# A minibinder against a putative glucose-6-phosphate 1-epimerase

The target, a putative glucose-6-phosphate 1-epimerase from Pseudomonadota, has this sequence: MSASQKLGNTTFHGLDAVRLTLPDGSTAVISAFGAQALSWVPAGGGERLYLSPQADFGGSVPIRGGVPVVFPQFAERGPLPKHGFARTATWTLEEWREQPEAEEGGFACAVYSLTADDASRTLWPHDFRAELTVALTRDRLDIELEVENPGNEPLEFTGGLHTYLRVKEVENVTLTGLHGSRRQLPGSQETKVETGPELMVDDEVDQVYLDVPRPLLLKDGRQALAIASEGFPDVVVWNPWEHRCASLKDMPANGFRHMLCVEAVAVGKPVVVAPGASWWGRQTLVTLDA

The starting design is an 88-residue minibinder: MSKFELMYKIFKKYYKLYKKSKSKRDTAKEFLIKLLEEDFEEDEETENAIEMILDMSEEDLEKLAENFYRNPGYDEWIFKREKRRERR

A model of the two together, with the target as the first chain:
């Protein structure tokens, strides 16, 4: 890959990026900053990821939207800054390719890597190699995080994919598939079994659901999205609602109306990677529009 | 077997055996549940797959199954990832 190809094939809000395109016109955009998917538009149109119009793309603070990579710490559950350092690091583009000749509408992917360096060791004194893959296919986006432990001691982390889904009006959506799972409030060790058949949003939601075994279904009028995961046992559902949203410098005060986070995470129990081994987790988004 | 590998395998059989059939006795859900009960080991992943199928409408399940089976990039991507892991 030439030096210019290592920067990607486009810029997006001033960031080096890869735009993946399929023959059906669907696209995805991934930024080298944070290895962060920022846009996914399936064939037929309609952006599926929420990206705040007030997000800071300056390359020094987290971007509000898309799919931030949370690694190696979920939230404030440890000594590192909130959500770790991966989403504010510049990752190395290892590979991107498009195979428009692939059957059923083609295939495209981008692969980014992040390895330990002096800056990461200042915060988290461990060797690691993380790899983030975004794959685009017909009606589908896959995002996979792989973490390799090249060191001589077990490597332990929490984190995942902090996916911001775009919705028309959050009060009108439903999310199904969480019944039977234990839910845990932020800052609490207490859990309760979720008994509601559908989650609806009419106030702030900040819920950790543990050991979710099934795909989730997000319904937004005639639009539907299946949300599946592997390797990430837990799900976070987040909407800041009006009051908290107004306090976020990187979102418009009414931005909460147009997003729902459905995160694929490992937080109930840390991931433990044996020396010389690797672990991976994946979130899959499939449009099921009527 | 991983969740995605199991889903790929059952949805592949859905396409080959159910979707192409001219005369269907079972619904898509009935076909897939029977397949999981008869052709796969009784384990946690099989149970989770059955629960997933029961939770979805026929229409949503058929769309998901078509996506998983008819996604040729998924096959190529998965095989390349598995081969790399075997070499490490």
């Amino acid at each position: 890959m030439s030096a210019s190809q290592k920067l990607g094939n486009t810029t997006f809000h001033g960031l080096d990026a890869v735009r993946l395109t399929l023959p059906d016109g669907s696209t995805a955009v991934i930024s080298a900053f944070g290895a962060q998917a920022l846009s996914w538009v399936p064939a037929g149109g309609g952006e599926r990821l929420y990206l705040s119009p007030q997000a800071d793309f300056g390359g020094s603070v987290p971007i509000r939207g898309g799919v931030p990579v949370v690694f190696p710490q979920f939230a404030e559950r440890g000594p590192l800054p909130k959500h770790g350092f991966a989403r504010t690091a510049t990752w190395t583009l290892e590979e991107w390719r498009e195979q428009p000749e692939a059957e059923e509408g083609g295939f495209a992917c981008a692969v980014y890597s992040l390895t330990a360096d002096d800056a990461s060791r200042t915060l988290w004194p461990h060797d690691f190699r993380a790899e983030l893959t975004v794959a685009l296919t017909r009606d589908r986006l896959d995002i996979e995080l792989e973490v390799e432990n090249p060191g001589n001691e077990p490597l332990e982390f929490t984190g995942g994919l902090h996916t911001y889904l775009r919705v028309k009006e959050v009060e009108n959506v439903t999310l199904t598939g969480l019944h039977g799972s234990r839910r845990q409030l932020p800052g609490s060790q207490e859990t309760k079994v979720e008994t509601g058949p559908e989650l609806m949003v009419d106030d702030e939601v900040d819920q950790v659901y543990l050991d979710v075994p099934r795909p989730l279904l997000l319904k937004d009028g005639r639009q539907a999205l299946a949300i599946a995961s592997e390797g990430f046992p837990d799900v976070v559902v987040w909407n800041p609602w009006e009051h908290r949203c107004a306090s976020l410098k990187d979102m418009p005060a009414n931005g909460f109306r147009h997003m729902l986070c459905v995160e694929a995470v490992a937080v109930g129990k840390p991931v433990v990677v044996a020396p010389g081994a690797s672990w991976w987790g994946r979130q899959t988004l499939v449009t099921l529009d009527a | 077997m991983s969740k995605f590998e199991l889903m790929y395998k059952i949805f592949k059989k859905y396409y080959k055996l159910y979707k192409k059939s001219k005369s269907k006795r079972d619904t898509a859900k009935e076909f897939l549940i029977k397949l999981l009960e008869e052709d796969f080991e009784e384990d946690e992943e099989t149970e989770n797959a059955i629960e997933m199928i029961l939770d979805m409408s026929e229409e949503d399940l058929e769309k998901l199954a078509e996506n998983f089976y008819r996604n040729p990039g998924y096959d190529e991507w998965i095989f390349k990832r598995e081969k790399r892991r075997e070499r490490r």

The site spans several target strands and their adjoining loops. The binder's first helix meets target Glu230, its third lies against Pro213, Arg214 and Pro215, and its fourth runs from Leu288 past Arg140 to Trp280. All structures and binding outcomes here come from computation, not measurement.

Each candidate is made from the best design so far, called the parent sequence, and compared with it. Mutations always refer to the binder.

## The third helix and the loop around target Arg214

The first candidate, D55S, replaces an aspartate that forms a salt bridge with target Arg214. The binder bearing it is predicted to perform like the parent sequence, which is retained. Ser55 has no stable target contact, and binder Glu51 stops packing against Arg214. The Asp55 bridge appears dispensable, perhaps because water competes well for such charges.

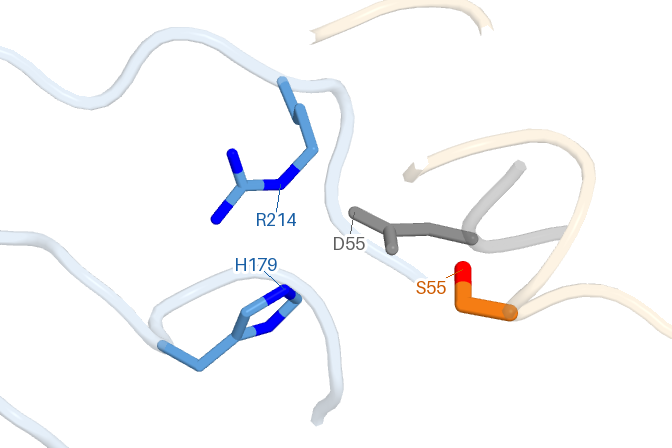
D55S beside target His179 and Arg214, with the old side chain gray, the new one orange and target residues blue. Each close-up shows one of several predicted models, with close polar atoms joined by dashes; a bond that most other predictions lack is treated as absent in the text.

N48F puts an aromatic ring in place of an asparagine resting on target Pro213. It seems to hurt predicted binding and is dropped. The complex cannot be modelled with confidence, so crowding by the ring is only a possibility.

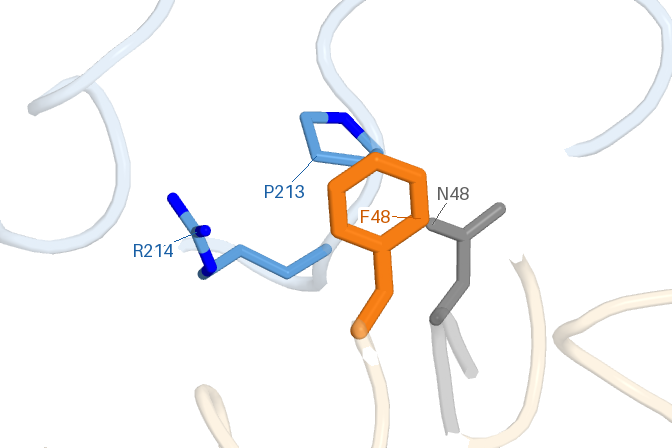
N48F with target Pro213 and Arg214.

N48M exchanges the same asparagine for a flexible, nonpolar chain. The modelled complex forms less readily, so Asn48 stays. Methionine still touches Pro213, but binder Glu51 loses its packing on target Arg214. Together, the two substitutions suggest that this position suits a compact polar residue better than a larger hydrophobic one.

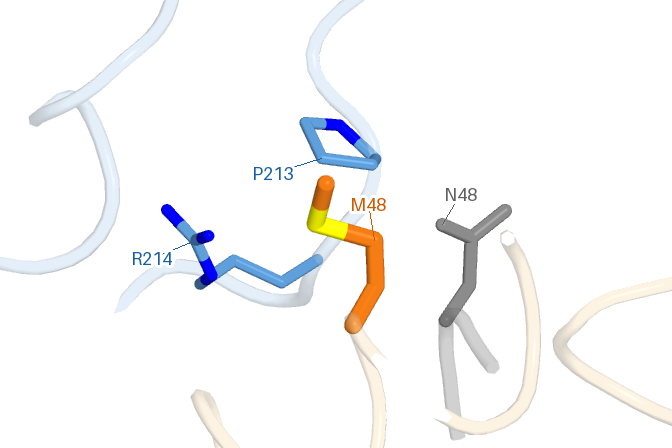
N48M with target Pro213 and Arg214.

## The fourth helix, from target Glu104 to Arg282

R70P removes an arginine that packs against target Glu104 and pairs with its charge. The calculation gives severely impaired binding, and the mutation is discarded. No reliable pose emerges. Proline cannot donate a backbone hydrogen bond, so it may distort the helix, a cost that could exceed that of the lost salt bridge.

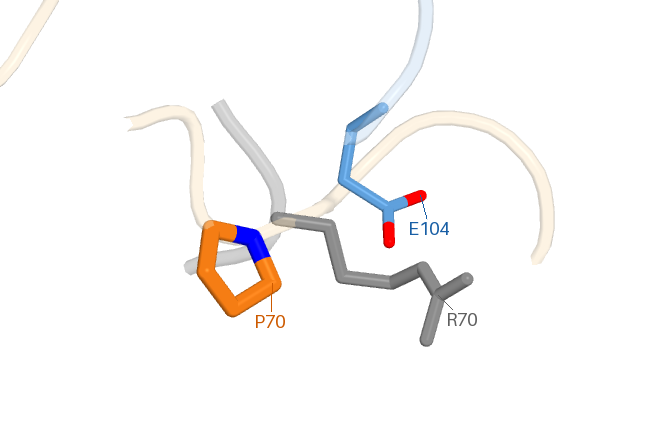
R70P with target Glu104.

Y74K replaces a tyrosine lying against target Arg140. This binder is predicted to fall far short of the parent sequence, so tyrosine is kept. Its placement on the target is uncertain, but lysine plausibly gives up a flat packing surface while bringing positive charge near the arginine.

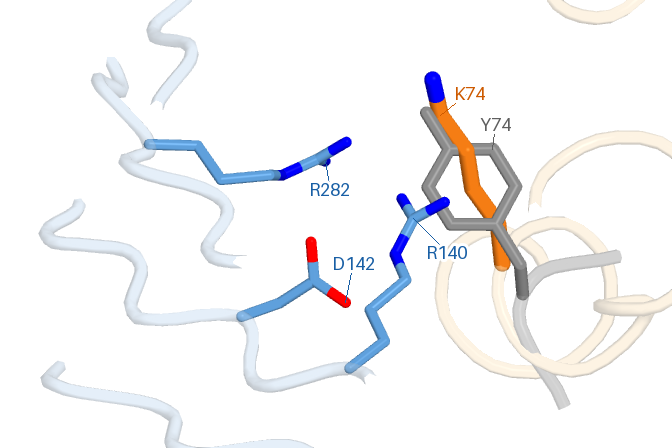
Y74K with target Arg140, Asp142 and Arg282.

N71V alters an asparagine that both packs on and hydrogen-bonds to target Thr137. It appears to weaken computed binding and is set aside. Valine keeps the packing but cannot make the hydrogen bond, and binder Arg70 loses its bridge to target Glu104. New packing elsewhere, on target Arg214, Leu217 and Arg282, apparently does not compensate for the missing polar contacts.

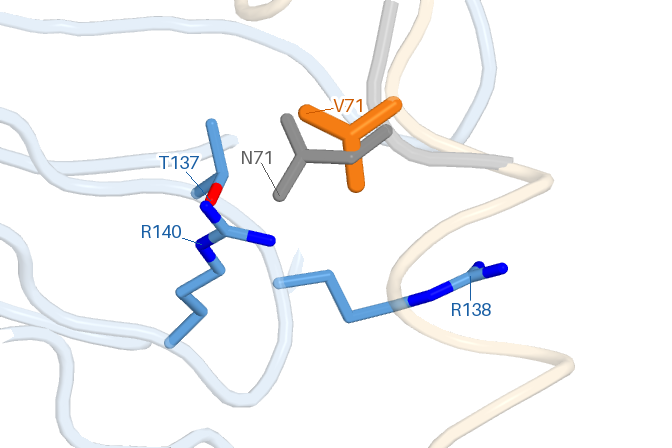
N71V with target Thr137, Arg138 and Arg140.

I78L reshapes a side chain that only grazes target Arg282. The complex is expected to form as readily as before, and the parent sequence stands. Leu78 makes no lasting target contact, although binder Arg88 gains a hydrogen bond to target Ser278. Position 78 probably contributes too little for this conservative exchange to matter.

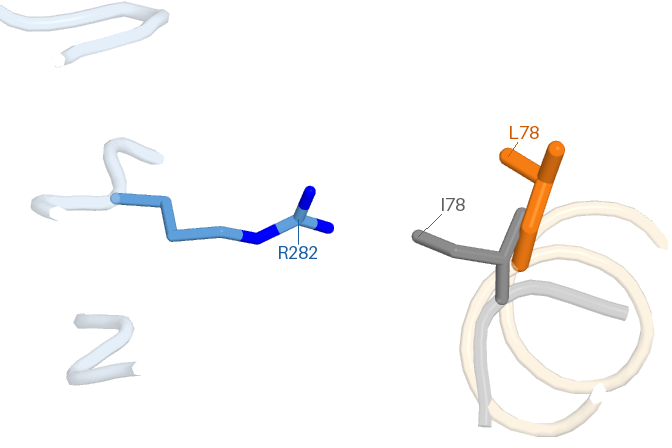
I78L with target Arg282.

P72S replaces a proline packed against target Glu103 and Glu104. Predicted binding improves, and this candidate becomes the parent sequence. Serine itself has no persistent target contact, but its neighbors shift: binder Arg70 leaves Glu104 to pack on target Arg138, and binder Asn71 hydrogen-bonds to the Arg138 backbone. Removing proline may let the helix settle more favorably. Evidently the bridge to Glu104 is not essential.

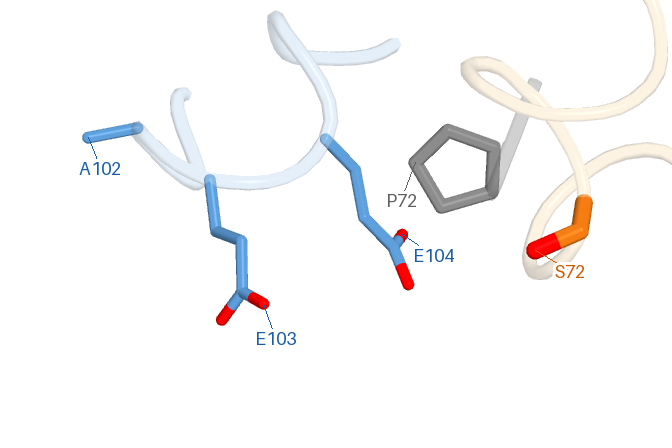
P72S with target Ala102, Glu103 and Glu104.

## The connecting loop and target Leu217

M56W enlarges a methionine, in the loop between the third and fourth helices, that just brushes target Leu288. The binder bearing it is predicted to outperform the parent sequence by a wide margin and takes its place. Trp56 packs on target Pro215, Leu217, Ala226 and Leu288. Nearby, binder Met7 reaches Pro215, Asp60 shifts its packing from Leu288 to Leu217, and Asp55 trades its salt bridge for a hydrogen bond to target His179. The broad indole ring likely buries a hydrophobic patch that methionine leaves largely uncovered.

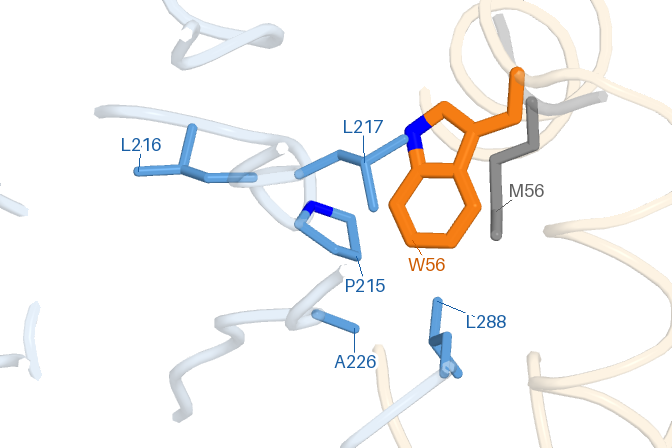
M56W with target Pro215, Leu216, Leu217, Ala226 and Leu288.

## The binder's two ends and the flanks of the site

R88K changes the terminal arginine, which forms salt bridges with target Glu146 and Glu148. It seems not to matter for predicted binding and is not adopted. Lysine keeps only the Glu146 bridge, and binder Trp56 loses touch with target Leu288. Either positive side chain appears adequate here.

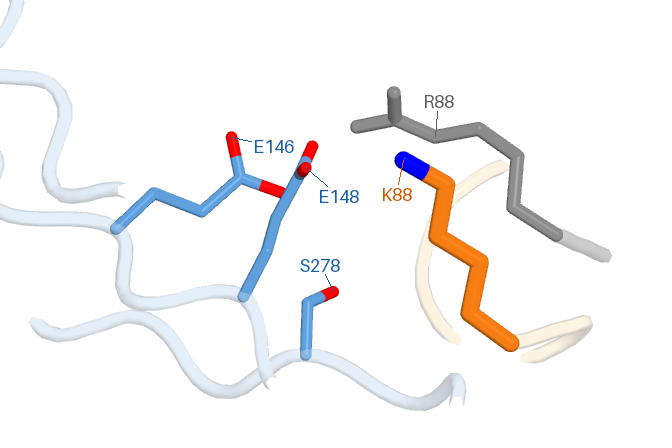
R88K with target Glu146, Glu148 and Ser278.

S2H substitutes a serine that rests on target Glu230. The complex is computed to form less readily, so serine remains. Histidine hydrogen-bonds to Glu230 and packs on both it and target Trp280, while binder Trp56 again leaves Leu288. That loss also accompanies the neutral R88K, so the contacts offer no clear explanation.

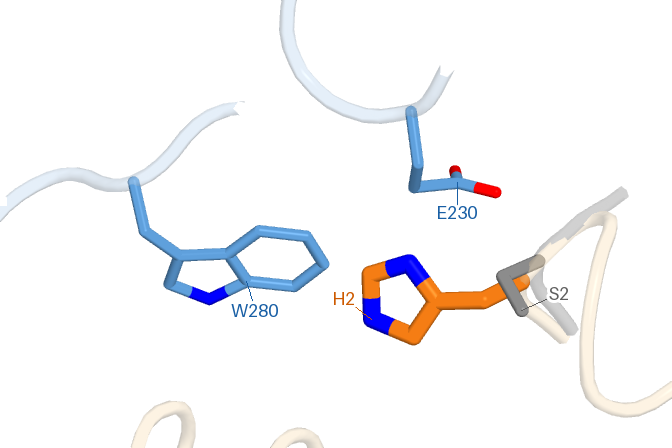
S2H with target Glu230 and Trp280.

The next candidate combines D75I and E82D. Binder Asp75 forms a salt bridge with target Arg140, while Glu82 packs on target Trp280 and pairs with Arg282. Modelled binding improves, and both mutations enter the parent sequence. Ile75 only skims Arg140. Asp82 keeps both of the glutamate's partners, though it lies near the like charge of target Glu144. Binder Asn71 gains packing on target Arg138 as the first helix loses some on Glu230 and Ala228. These contacts do not readily explain the gain, and neither mutation can be credited alone.

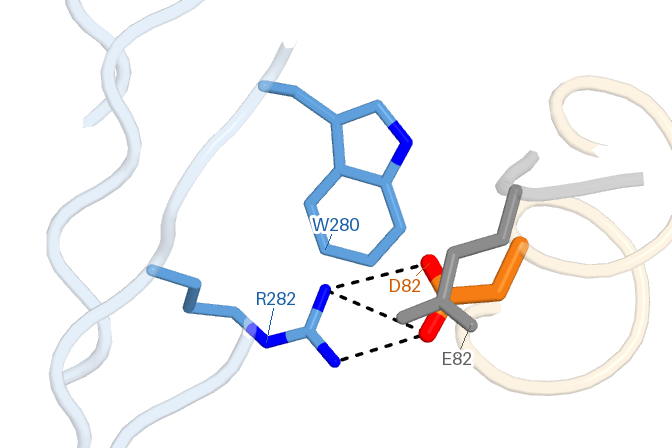
E82D with target Trp280 and Arg282.

K3M replaces a lysine that hydrogen-bonds to the backbone of target Ser229 and, through its own backbone, to Glu230. The binder bearing it is predicted to match the parent sequence, which stays unchanged. Met3 packs on target Pro215 instead, and binder Arg70 regains its bridge to target Glu104. The gains and losses may simply balance.

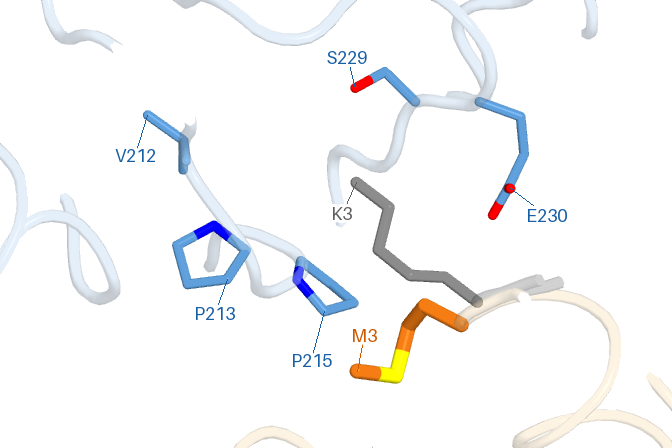
K3M with target Val212, Pro213, Pro215, Ser229 and Glu230.

## The patch between target Pro215 and Ala226

W56V shrinks the tryptophan that covers target Pro215, Leu217 and Ala226. It appears to hurt predicted binding, so tryptophan is retained. Valine scarcely reaches Leu217, and binder Asp60 loses its packing there too, although binder Trp77 finds new contacts with target Glu98, Gln99 and Pro100. Since methionine also fares worse than tryptophan, hydrophobicity alone seems insufficient without the breadth to span the patch.

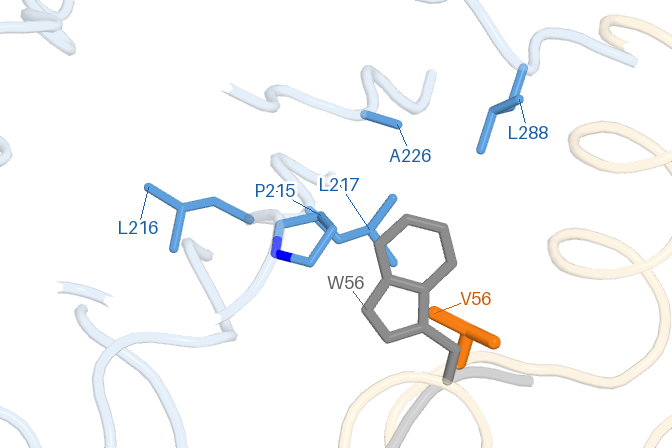
W56V with target Pro215, Leu216, Leu217, Ala226 and Leu288.

## What the target asks of a binder

The best design carries M56W, P72S, D75I and E82D. It has a confidently modelled interface and is predicted to bind far better than the start: MSKFELMYKIFKKYYKLYKKSKSKRDTAKEFLIKLLEEDFEEDEETENAIEMILDWSEEDLEKLAENFYRNSGYIEWIFKRDKRRERR

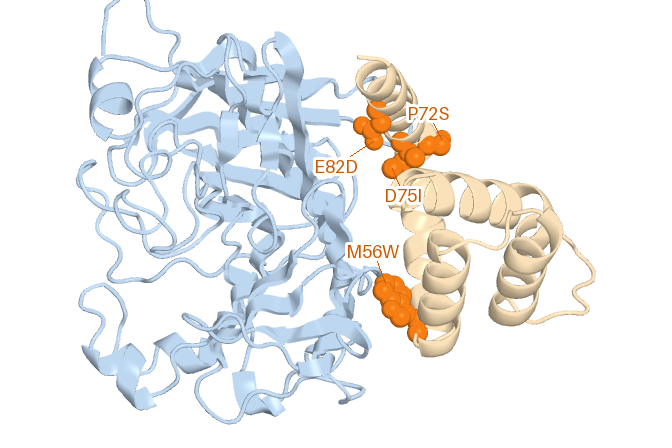
The final complex, with the target pale blue, the binder pale orange and side chains that differ from the start as orange spheres.

Above all, the predictions favor a large aromatic side chain at binder position 56, covering target Pro215, Leu217 and Ala226. Along the fourth helix they favor asparagine at 71, able to hydrogen-bond near target Thr137 and Arg138, and serine over proline at 72. They also favor tyrosine at 74, which in the final model packs on target Phe107, Ala135 and Thr137 and hydrogen-bonds to Asp142. Ile75 and Asp82 are supported only as a pair.

Binder Leu64 packs on target Val286 and Leu288, and Arg81 and Arg85 pair with target Glu144, but these positions are untested. Positions 3, 55, 78 and 88 tolerate the substitutions tried. The predictions argue against proline at 70, lysine at 74, valine at 56 or 71, large hydrophobic residues at 48 and histidine at 2.